Designing an antibody for a charged surface of O27280

How does an antibody grip a surface crowded with charges? This site on the target, the protein with UniProt accession O27280, mixes glutamates and aspartates with arginines, lysines and a few nonpolar side chains. Charged groups are comfortable in water, so a binder that covers them must replace the interactions they give up. Nothing here is measured in a lab: every structure and every outcome is a computed prediction.

Target sequence: MDSMNVPEVLEIKRIVEESESVKTFIFSWDFRREVRPGQFVMVWDFRDEKPMSVSLIDPVRSEIGISIRRVGEFTDRVHGLSEGDLLGIRGPYGRGFELMGRDILLVGGGIGMAPLAALADEATARGMRVDALVAARTADELLFLDRLEAAGVNISTCTDDGSCGFKGFAHERLLTLEENHDMAAVCGPEPMMFQVMRILDERDVPAQLSLERYMKCAVGICGQCCLDDTGFRVCAEGPVFWSQELSRVREFGRYRRDPAGRRVPW

Starting antibody Fv: VH: QVQLVQSGAEVKKPGSSVKVSCKASGGTFRSYYISWVRQAPGQGLEWMGRIIPRFGKANYAQKFQGRVTITADKSTSTAYMELSSLRSEDTAVYYCARDDQYEGYFDPWGQGTAVTVSS VL: DIQMTQSPSSLSASVGDRVTITCRASQSISSYLSWYQQKPGKAPKLLIYAASSLQSGVPSRFSGSGSGTDFTLTITSLQPEDFATYYCQQSYDTPRTFGQGTKVEIK

The two are predicted to dock like this:
Amino acid sequence: MDSMNVPEVLEIKRIVEESESVKTFIFSWDFRREVRPGQFVMVWDFRDEKPMSVSLIDPVRSEIGISIRRVGEFTDRVHGLSEGDLLGIRGPYGRGFELMGRDILLVGGGIGMAPLAALADEATARGMRVDALVAARTADELLFLDRLEAAGVNISTCTDDGSCGFKGFAHERLLTLEENHDMAAVCGPEPMMFQVMRILDERDVPAQLSLERYMKCAVGICGQCCLDDTGFRVCAEGPVFWSQELSRVREFGRYRRDPAGRRVPW
Amino acid sequence: QVQLVQSGAEVKKPGSSVKVSCKASGGTFRSYYISWVRQAPGQGLEWMGRIIPRFGKANYAQKFQGRVTITADKSTSTAYMELSSLRSEDTAVYYCARDDQYEGYFDPWGQGTAVTVSS
Amino acid sequence: DIQMTQSPSSLSASVGDRVTITCRASQSISSYLSWYQQKPGKAPKLLIYAASSLQSGVPSRFSGSGSGTDFTLTITSLQPEDFATYYCQQSYDTPRTFGQGTKVEIK
Repeated sequence: MDSMNVPEVLEIKRIVEESESVKTFIFSWDFRREVRPGQFVMVWDFRDEKPMSVSLIDPVRSEIGISIRRVGEFTDRVHGLSEGDLLGIRGPYGRGFELMGRDILLVGGGIGMAPLAALADEATARGMRVDALVAARTADELLFLDRLEAAGVNISTCTDDGSCGFKGFAHERLLTLEENHDMAAVCGPEPMMFQVMRILDERDVPAQLSLERYMKCAVGICGQCCLDDTGFRVCAEGPVFWSQELSRVREFGRYRRDPAGRRVPW
Repeated sequence: QVQLVQSGAEVKKPGSSVKVSCKASGGTFRSYYISWVRQAPGQGLEWMGRIIPRFGKANYAQKFQGRVTITADKSTSTAYMELSSLRSEDTAVYYCARDDQYEGYFDPWGQGTAVTVSS
Repeated sequence: DIQMTQSPSSLSASVGDRVTITCRASQSISSYLSWYQQKPGKAPKLLIYAASSLQSGVPSRFSGSGSGTDFTLTITSLQPEDFATYYCQQSYDTPRTFGQGTKVEIK
């Protein structure tokens, strides 16, 4: 069995508190296992295992950062950990973002900014111009603003309640932005990503979108992460898809499936 | 173009306390980590602690644990450092500085607040 | 606590000289090291972060190098405004700690 598929027990080196509900956990990482922005890892707390996006990739220091939003029992337990505590990490898994051109637009909602922050670091390191639209429900939930600014990213913000930046949804703000990007990368709530994808498609901007689905094996065996219509496995063929790949998926942005497999509206 | 402006110099007696303010302008104060660093006359720099204003969470160097309190008021974009049970060796210039979340460098710094403790 | 030791504690140099200041950490700090310049009566000014990254607005005659335990600040052509005290600082762990300083004087 590939050693990447067995959790490695790693010590938490540092914790960065990104918001009240989001922490970034930093680990030493052997970059013989390459990591790309948009790939994910399975995080094991010795009871349960969940997919998490990599938000920091630092080969020079041999470090990765994994950003985790507190949303339930697993993430509550992980948020209760301290530097020096242990977690199991297996991966990375999935297909990452591909960079092209000179000008990139990032559109992130909530924790969806995590993989985009890693991509922003790579894009700026390549000399690309990076614009980011960072969305959240409130100002206190906007993520990575200081980090993005320090990297030279041009930031626009929007909040549902108008507490910071444009009052409204990310796709509404996008309609008011210039249309001069070579590509876009999108990650966040699926309804947001669907609306953003439609605008970018009308503008002929190549777009890559990162999807989330229920995962168990993360290596494509169990089928829990499959998309309707195409059979694409989010853990193997994704989580990053081109917009034209998703245009064949009627499920995307329209409904989800609960753990029993039933269709439920978004 | 973040700027940090500190309160004015103070002269204190041993056993009293001092509270220094650090008002931020530019950027979003809630997003800052704010550190406090002191420098005794002719001496080097000594980190005292920091606050994350978004959460009101403060961490202190062990040397100052129990004597220092660091707080923030988000409505006024102001951080405060209070040092109690002052001694003559607490005579120093006290700086606030924006503390980078990832790299941990300090930039910008406040202009400093001279505190003199004399009997 | 991580102890930071600078060398030398002071030096005399002329305008145009190449100046080298070293900083040694008591344990590996990876590249979590910053350099500051401080003039009398003024707050420190950030020069270098992440061991070698030049802060915006800092002249290119300043450079930093090193990782692990041994770090170097270099000024390739000393200018009149560079006579100051220089400090290193680790950010690998808490408490944050500084070197004792290196005073660069005109001679």

Binder residues carry H: for the heavy chain or L: for the light chain, and target residues have no prefix. Numbering is sequential along each chain and follows no antibody convention.

At the start, H:Y102 in CDR-H3 lies against V16, E18, L56 and R147. CDR-H2 covers the acidic stretch from E17 to E20, while CDR-L1 meets R14, R61 and E63. Each step mutates the parent, meaning the best design so far, and is judged against it.

Step 1. Would L:Y32Q likely compromise the binder's hold on the target? Result: Yes, the predicted hold is far weaker. In the parent, this CDR-L1 tyrosine rests against R14, R61 and E63 and hydrogen bonds to R14 and E63. With glutamine, no reliable pose emerges. An amide can still form hydrogen bonds, so the broad ring is probably what is missed. The parent stays.

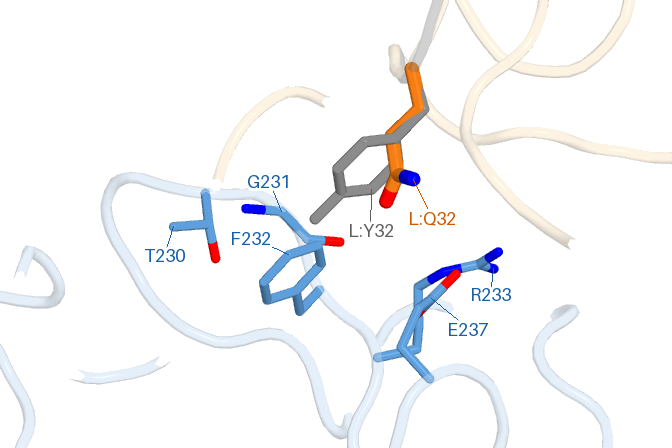
L:Y32Q with the parent overlaid on the variant's pose, showing the old side chain in gray, the new one in orange and target residues T230, F232, R233 and E237 in blue. Here and below, any dashes link polar atoms that lie close in one sampled model; some don't hold up in repeat predictions, and the text doesn't count them.

Step 2. Where does H:Y33A + L:A50E land relative to the parent? Result: Above it in the prediction. In CDR-L2, glutamate lies against R61, which alanine only grazes. H:33 in CDR-H1 has no steady target contact in either form. Elsewhere, H:R54 gains a salt bridge to D140 and loses its hydrogen bond to the E18 backbone, and H:K57 comes near the like charge of K23. Either mutation could be responsible, and both are kept.

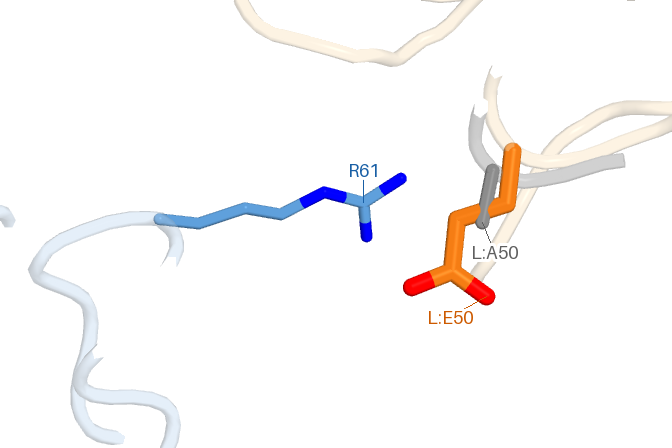
L:A50E beside target residue R61.

Step 3. Is binding preserved, improved or reduced after H:Y102I + L:S30D? Result: Predicted binding is greatly reduced. The parent's H:Y102 nestles among V16, E18, I26, L56 and R147, hydrogen bonding to E18 and R147, whereas L:S30 just brushes R61. The variant cannot be placed with confidence. Isoleucine lacks the ring and hydroxyl that suit this mixed patch, making it the likelier cause, though the aspartate may contribute. Neither is kept.

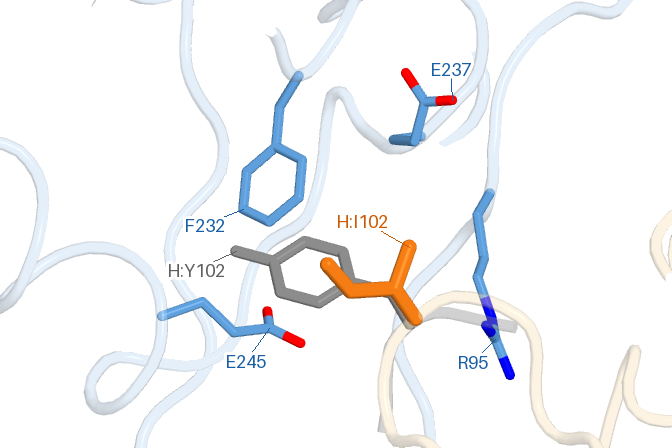
H:Y102I with the parent overlaid on the variant's pose, alongside target residues R95, F232, E237 and E245.

Step 4. Does L:S31W + L:Y32W make a better or a worse binder? Result: A far worse one, as modelled. In the parent, L:S31 hydrogen bonds to R61, and L:Y32 fits against R14, R61 and E63. The variant has no dependable pose. Adjacent tryptophans may be too bulky for this polar arrangement, and both are dropped.

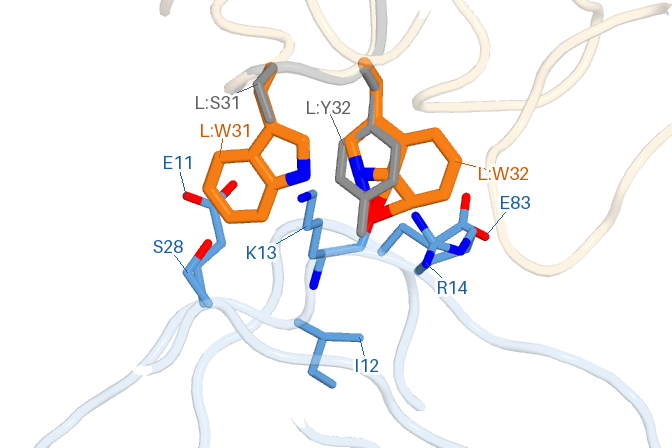
L:S31W + L:Y32W with the parent overlaid on the variant's pose, alongside target residues E11, K13, R14 and E83.

Step 5. Is there any binding benefit from L:E50A + L:T94Y? Result: Yes, a slight predicted benefit. Restoring alanine at L:50 leaves only a glancing contact with R61, and L:94 in CDR-L3 has no steady partner before or after. L:Y92 also stops resting on K13. These contacts do not explain the gain. Both mutations carry forward.

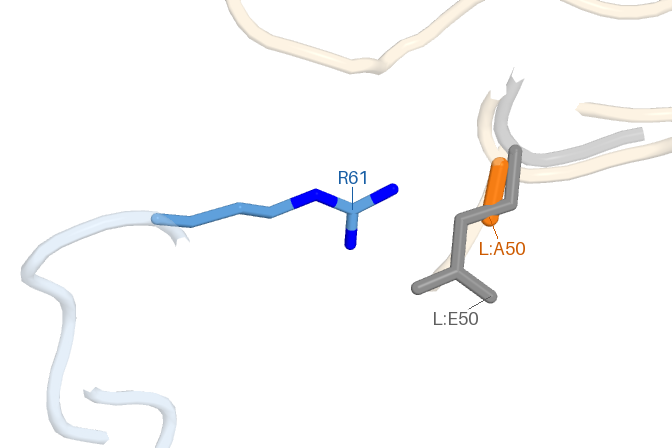
L:E50A beside target residue R61.

Step 6. Would H:R30K + L:S31Y likely loosen the binder's hold? Result: Yes, severely, according to the prediction. In the parent, H:R30 of CDR-H1 lies on a helix at L145 and D146 and forms salt bridges with D146 and E149, while L:S31 hydrogen bonds to R61. The variant's placement is uncertain. Lysine keeps the charge but lacks arginine's forked bonding group, and tyrosine is much larger than serine, so either could hurt. The parent stays.

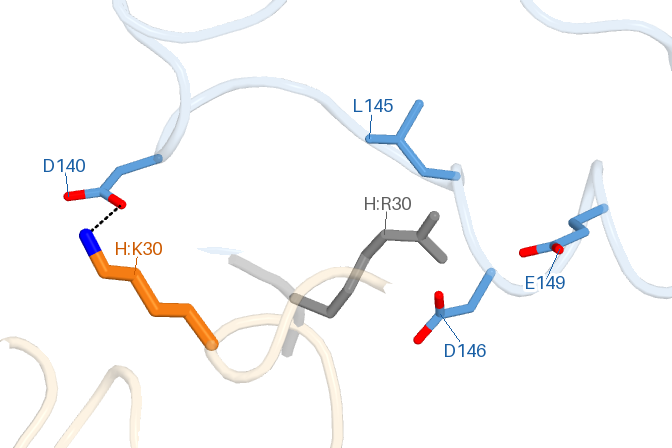
H:R30K with target residues D140, L145, D146 and E149.

Step 7. Where does H:S31T + H:K57H stand against the parent? Result: About on par, as computed. Threonine in CDR-H1 turns faint contacts into packing against E18 and a hydrogen bond to D146. Histidine in CDR-H2 replaces the E17 salt bridge with a hydrogen bond and removes the like charge near K23. H:R30 also loses its bridge to E149. Gains and losses may cancel, and neither mutation is adopted.

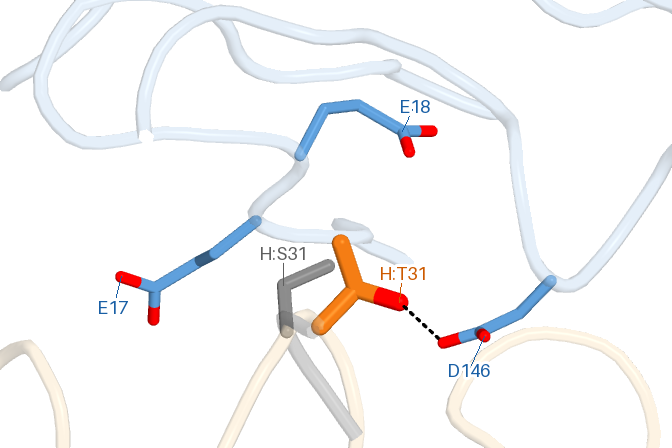
H:S31T with target residues E17, E18 and D146.

Step 8. Does H:F55L + L:Y94T preserve, improve or reduce binding? Result: Predicted binding improves. Leucine in CDR-H2 covers E17, S19 and E20 just as phenylalanine does, and L:94 still has no lasting contact. Neighbouring H:R54 regains its hydrogen bond to the E18 backbone. A smaller residue at H:55 may let the loop settle, although its effect is not isolated. Both mutations enter the parent.

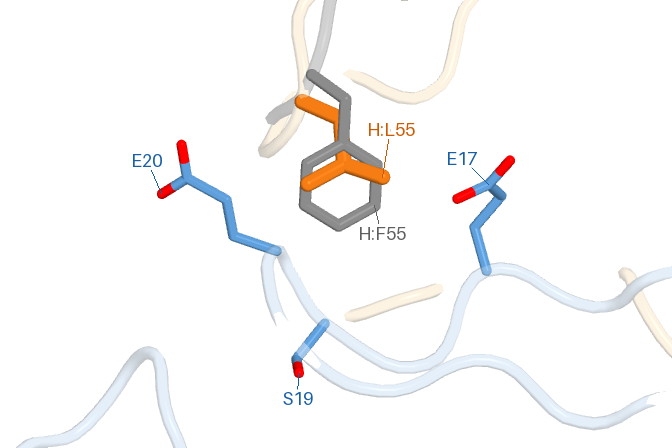
H:F55L with target residues E17, S19 and E20.

Step 9. Is the binder better or worse with H:Y105H + L:Y92D? Result: Slightly better in the prediction. In CDR-L3, aspartate forms a salt bridge with K13, which tyrosine simply leans on. It also sits near the negative E63, which may limit the reward. In CDR-H3, histidine gives up a marginal contact with A150. The charge pair is a plausible but unproven source of the gain, and both mutations are kept.

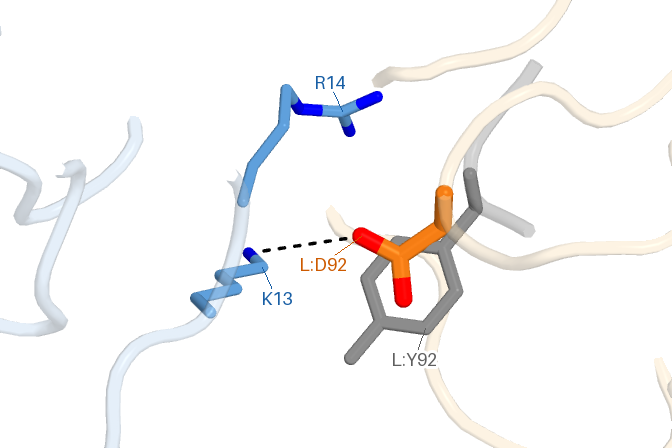
L:Y92D with target residues K13 and R14.

Step 10. Does H:L55F + H:K57R + L:A50S bring any binding benefit? Result: No benefit and no harm are predicted. Phenylalanine still covers E17 and S19, touching E18 in place of E20. Arginine keeps both the E17 salt bridge and the unfavorable proximity to K23. Serine adds a hydrogen bond to R61, and the L:D92 backbone adds one to R14, but such bonds may only replace those made with water. The parent stays.

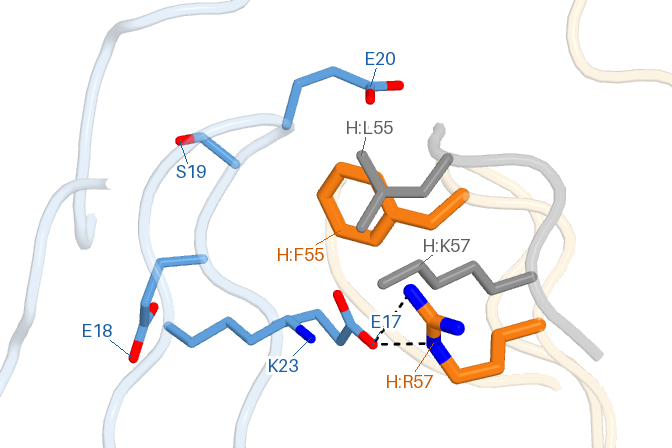
H:L55F + H:K57R with target residues E17, E18, S19, E20 and K23.

Step 11. Would H:L55F + H:K57R + L:S31Y likely compromise the hold? Result: Yes, a weaker hold is expected. The heavy-chain replacements keep the parent's contacts at those positions. Tyrosine at L:31 lies against V60 and R61 but gives up serine's hydrogen bonds to R61. Since the same heavy pair is tolerated in step 10, alongside a different mutation, suspicion falls on this exchange of polar bonds for bulk. Nothing is carried forward.

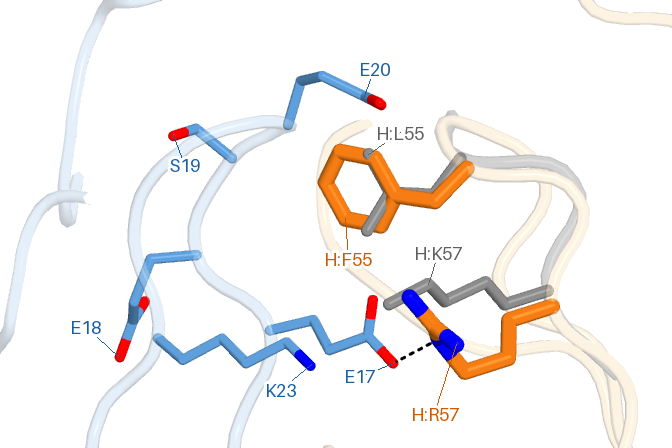
H:L55F + H:K57R beside target residues E17 through E20 and K23.

Step 12. Where does H:A33V + H:L55F + H:K57R land relative to the parent? Result: Below it, as modelled. H:F55 keeps leucine's partners, and H:R57 retains the E17 salt bridge but not the packing. H:33 still has no steady target contact, yet nearby H:R30 loses its bridges to D146 and E149. Branched valine may nudge CDR-H1 away from the helix. The parent is retained.

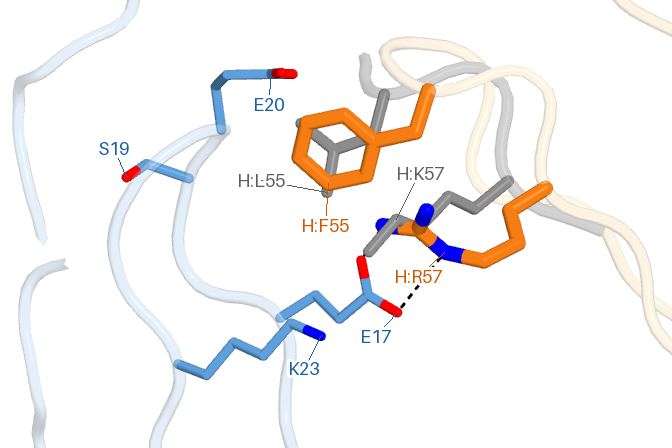
H:L55F + H:K57R with target residues E17, S19, E20 and K23.

Step 13. Is binding preserved, improved or reduced by H:L55F + H:K57R + H:H105W? Result: Reduced, in the prediction. The CDR-H2 pair behaves as in step 12, and neither histidine nor tryptophan at H:105 steadily engages the target. However, H:S31 and H:Y32 lose their contacts with D146, while H:S31 bonds to the E18 backbone instead. The large ring may disturb neighbouring loops indirectly. These mutations are set aside.

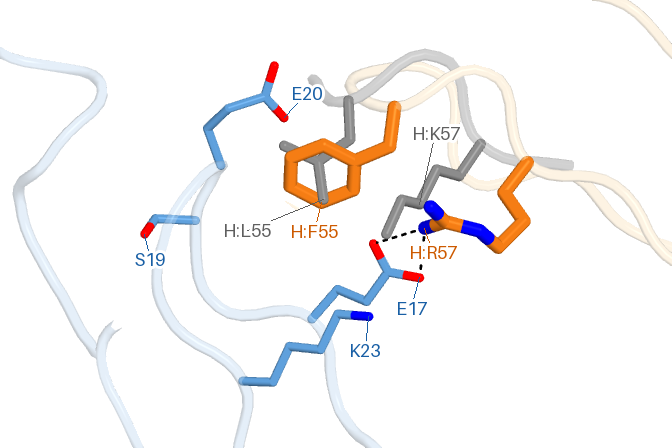
H:L55F + H:K57R shown against target residues E17, S19, E20 and K23.

Step 14. Does H:L55W + H:H105Y + L:D92Y give a better or a worse binder? Result: A worse one, as computed. Tryptophan covers E17, E20 and K23, leaving S19, and H:Y105 finds no steady partner. At L:92, the salt bridge to K13 becomes a hydrogen bond. H:R30 also loses its bridges to D146 and E149. Poorer charge pairing on both chains is a reasonable explanation, though no single mutation can be blamed. The parent stays.

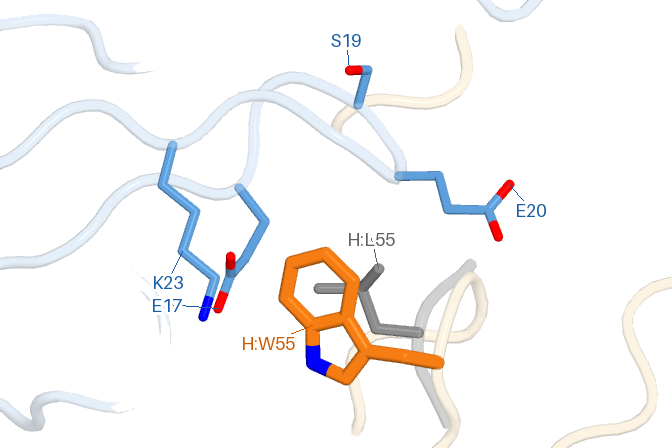
H:L55W with the parent overlaid on the variant's pose, alongside target residues E17, S19, E20 and K23.

Step 15. Is anything gained from H:A33G + H:L55F + H:K57R + L:S30N + L:S31N? Result: Yes, a slight predicted gain in binding. L:N30 rests against R61, which serine hardly reaches, and L:N31 keeps a side-chain hydrogen bond to it while losing the backbone one. H:R57 pairs with E17, here without crowding K23. H:F55 keeps leucine's partners, and H:G33, like alanine, has none that last. Compact amides may suit R61, but the credit cannot be divided. All five mutations are kept.

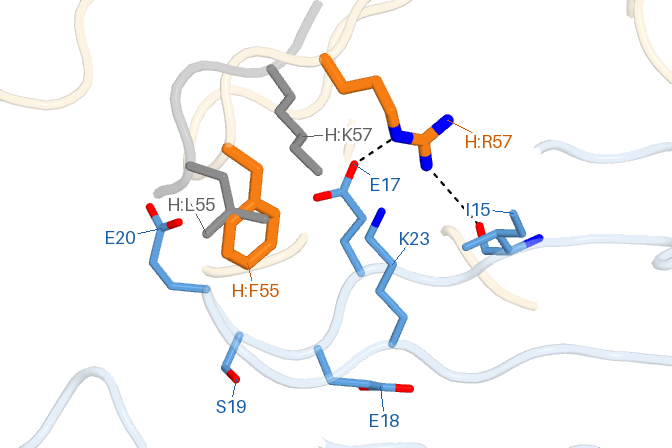
H:L55F + H:K57R with target residues I15, E17, E18, S19, E20 and K23.

Step 16. Would L:N30S + L:N31Y likely weaken the binder's grip? Result: Yes, the modelled grip weakens. Serine at L:30 falls back to a faint touch on R61. Tyrosine at L:31 leans on V60 and R61 without asparagine's hydrogen bond. This echoes step 11 and suggests that R61 prefers a compact polar partner here, although both positions change together. The asparagines stay.

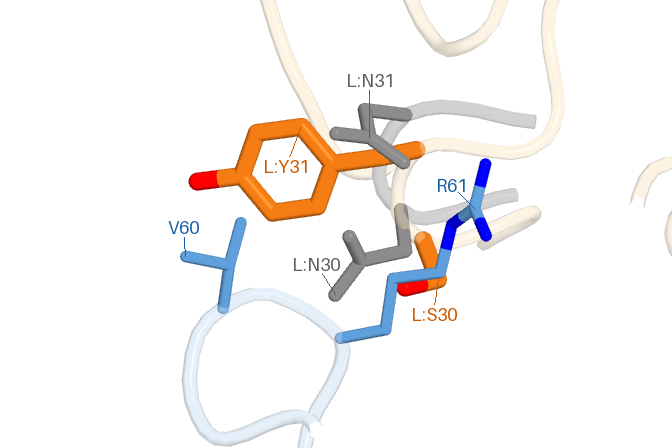
L:N30S + L:N31Y with target residues V60 and R61.

Step 17. Where does H:R30Y + H:Y32S + L:Y32E stand against the parent? Result: Far below it in the prediction. In the parent, H:R30 pairs with D146 and E149, H:Y32 rests on D146, and L:Y32 spans R14, R61 and E63. No trustworthy pose is found for the variant. It removes a positive charge from beside the acidic helix and puts a negative one near E63, so both regions may suffer. None of the mutations is kept.

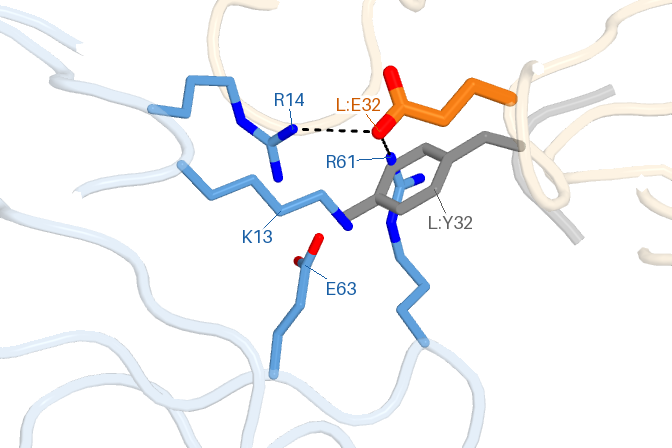
L:Y32E with target residues K13, R14, R61 and E63.

Step 18. Is binding preserved, improved or reduced after H:D100A + L:N30S + L:N31S? Result: Predicted binding is reduced. L:S30 loses close contact with R61, although L:S31 hydrogen bonds to it through both side chain and backbone. H:100 has no steady target contact as either residue. The cost could come from looser packing at R61 or from a role of the aspartate in shaping CDR-H3. The parent stays.

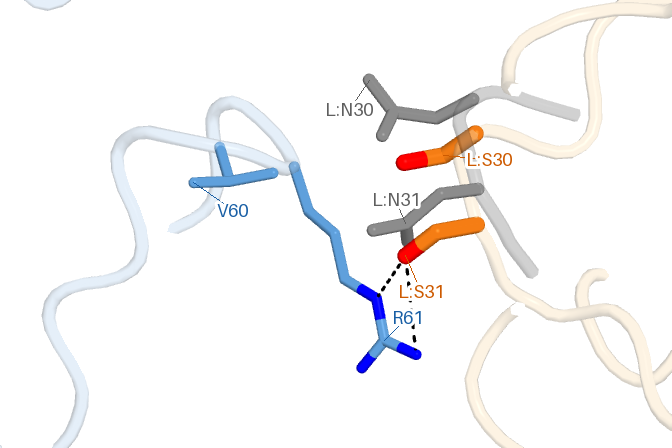
L:N30S + L:N31S with target residues V60 and R61.

Step 19. Does H:F55T + H:N59R + H:H105N + L:A50G make a better or a worse binder? Result: A slightly better one, as modelled. Threonine gives up S19 and E20 but stays against E17 and hydrogen bonds to it. In CDR-H2, H:R59 reaches E83 for a salt bridge where asparagine has no steady partner. H:105 remains unengaged, and L:50 still only skims R61. H:R54 adds packing against S19 and D140, as does H:R30 against L145. The new polar contacts plausibly help, and all four mutations are kept.

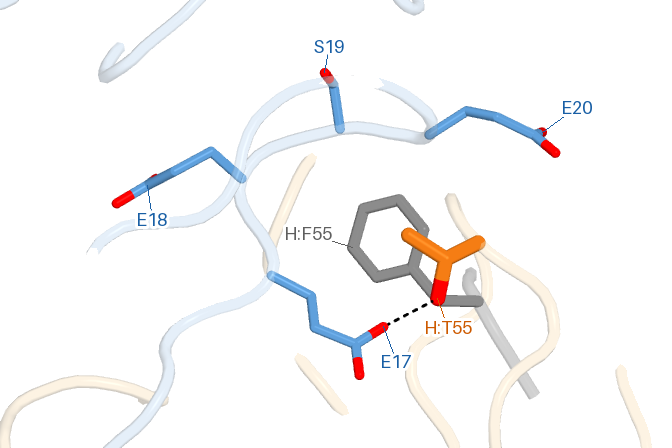
H:F55T with target residues E17, E18, S19 and E20.

The design from step 19 is the best overall, with a confidently modelled interface and a predicted standing far above the start. Its net mutations are H:Y33G + H:F55T + H:K57R + H:N59R + H:Y105N + L:S30N + L:S31N + L:A50G + L:Y92D.

Final sequence: VH: QVQLVQSGAEVKKPGSSVKVSCKASGGTFRSYGISWVRQAPGQGLEWMGRIIPRTGRARYAQKFQGRVTITADKSTSTAYMELSSLRSEDTAVYYCARDDQYEGNFDPWGQGTAVTVSS VL: DIQMTQSPSSLSASVGDRVTITCRASQSINNYLSWYQQKPGKAPKLLIYGASSLQSGVPSRFSGSGSGTDFTLTITSLQPEDFATYYCQQSDDTPRTFGQGTKVEIK

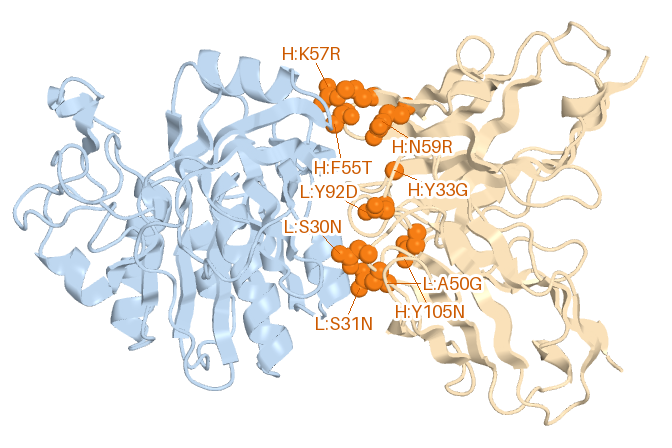
The whole final complex, with the target in pale blue, the binder in pale orange and side chains that differ from the start as orange spheres.

What does this target want from a binder? The predictions favor tyrosines where packing and hydrogen bonding are needed together: H:Y102 among V16, E18, I26, L56 and R147, and L:Y32 against R14, R61 and E63. Every variant that replaces either fares far worse, though only L:Y32 is tested alone.

Around those rings, the favored designs match charge to charge. H:R30 meets D146 and E149, H:R57 meets E17, H:R59 meets E83, and framework residue H:K74 meets D140. Acidic H:E103 and L:D92 answer R61 and K13, while H:R54 bonds to the target's backbone. Compact polar side chains suit L:30 and L:31 beside R61. H:55 accepts phenylalanine, leucine or threonine, and small residues at H:33 and H:105 accompany gains without steady target contact.

The predictions disfavor large aromatics at L:31, tryptophan at H:55 or H:105, valine at H:33, and changes that strip CDR-H1 of its bonds to D146. Most of these lessons come from combined mutations, so they describe patterns that the predictions favor more firmly than the worth of any one residue.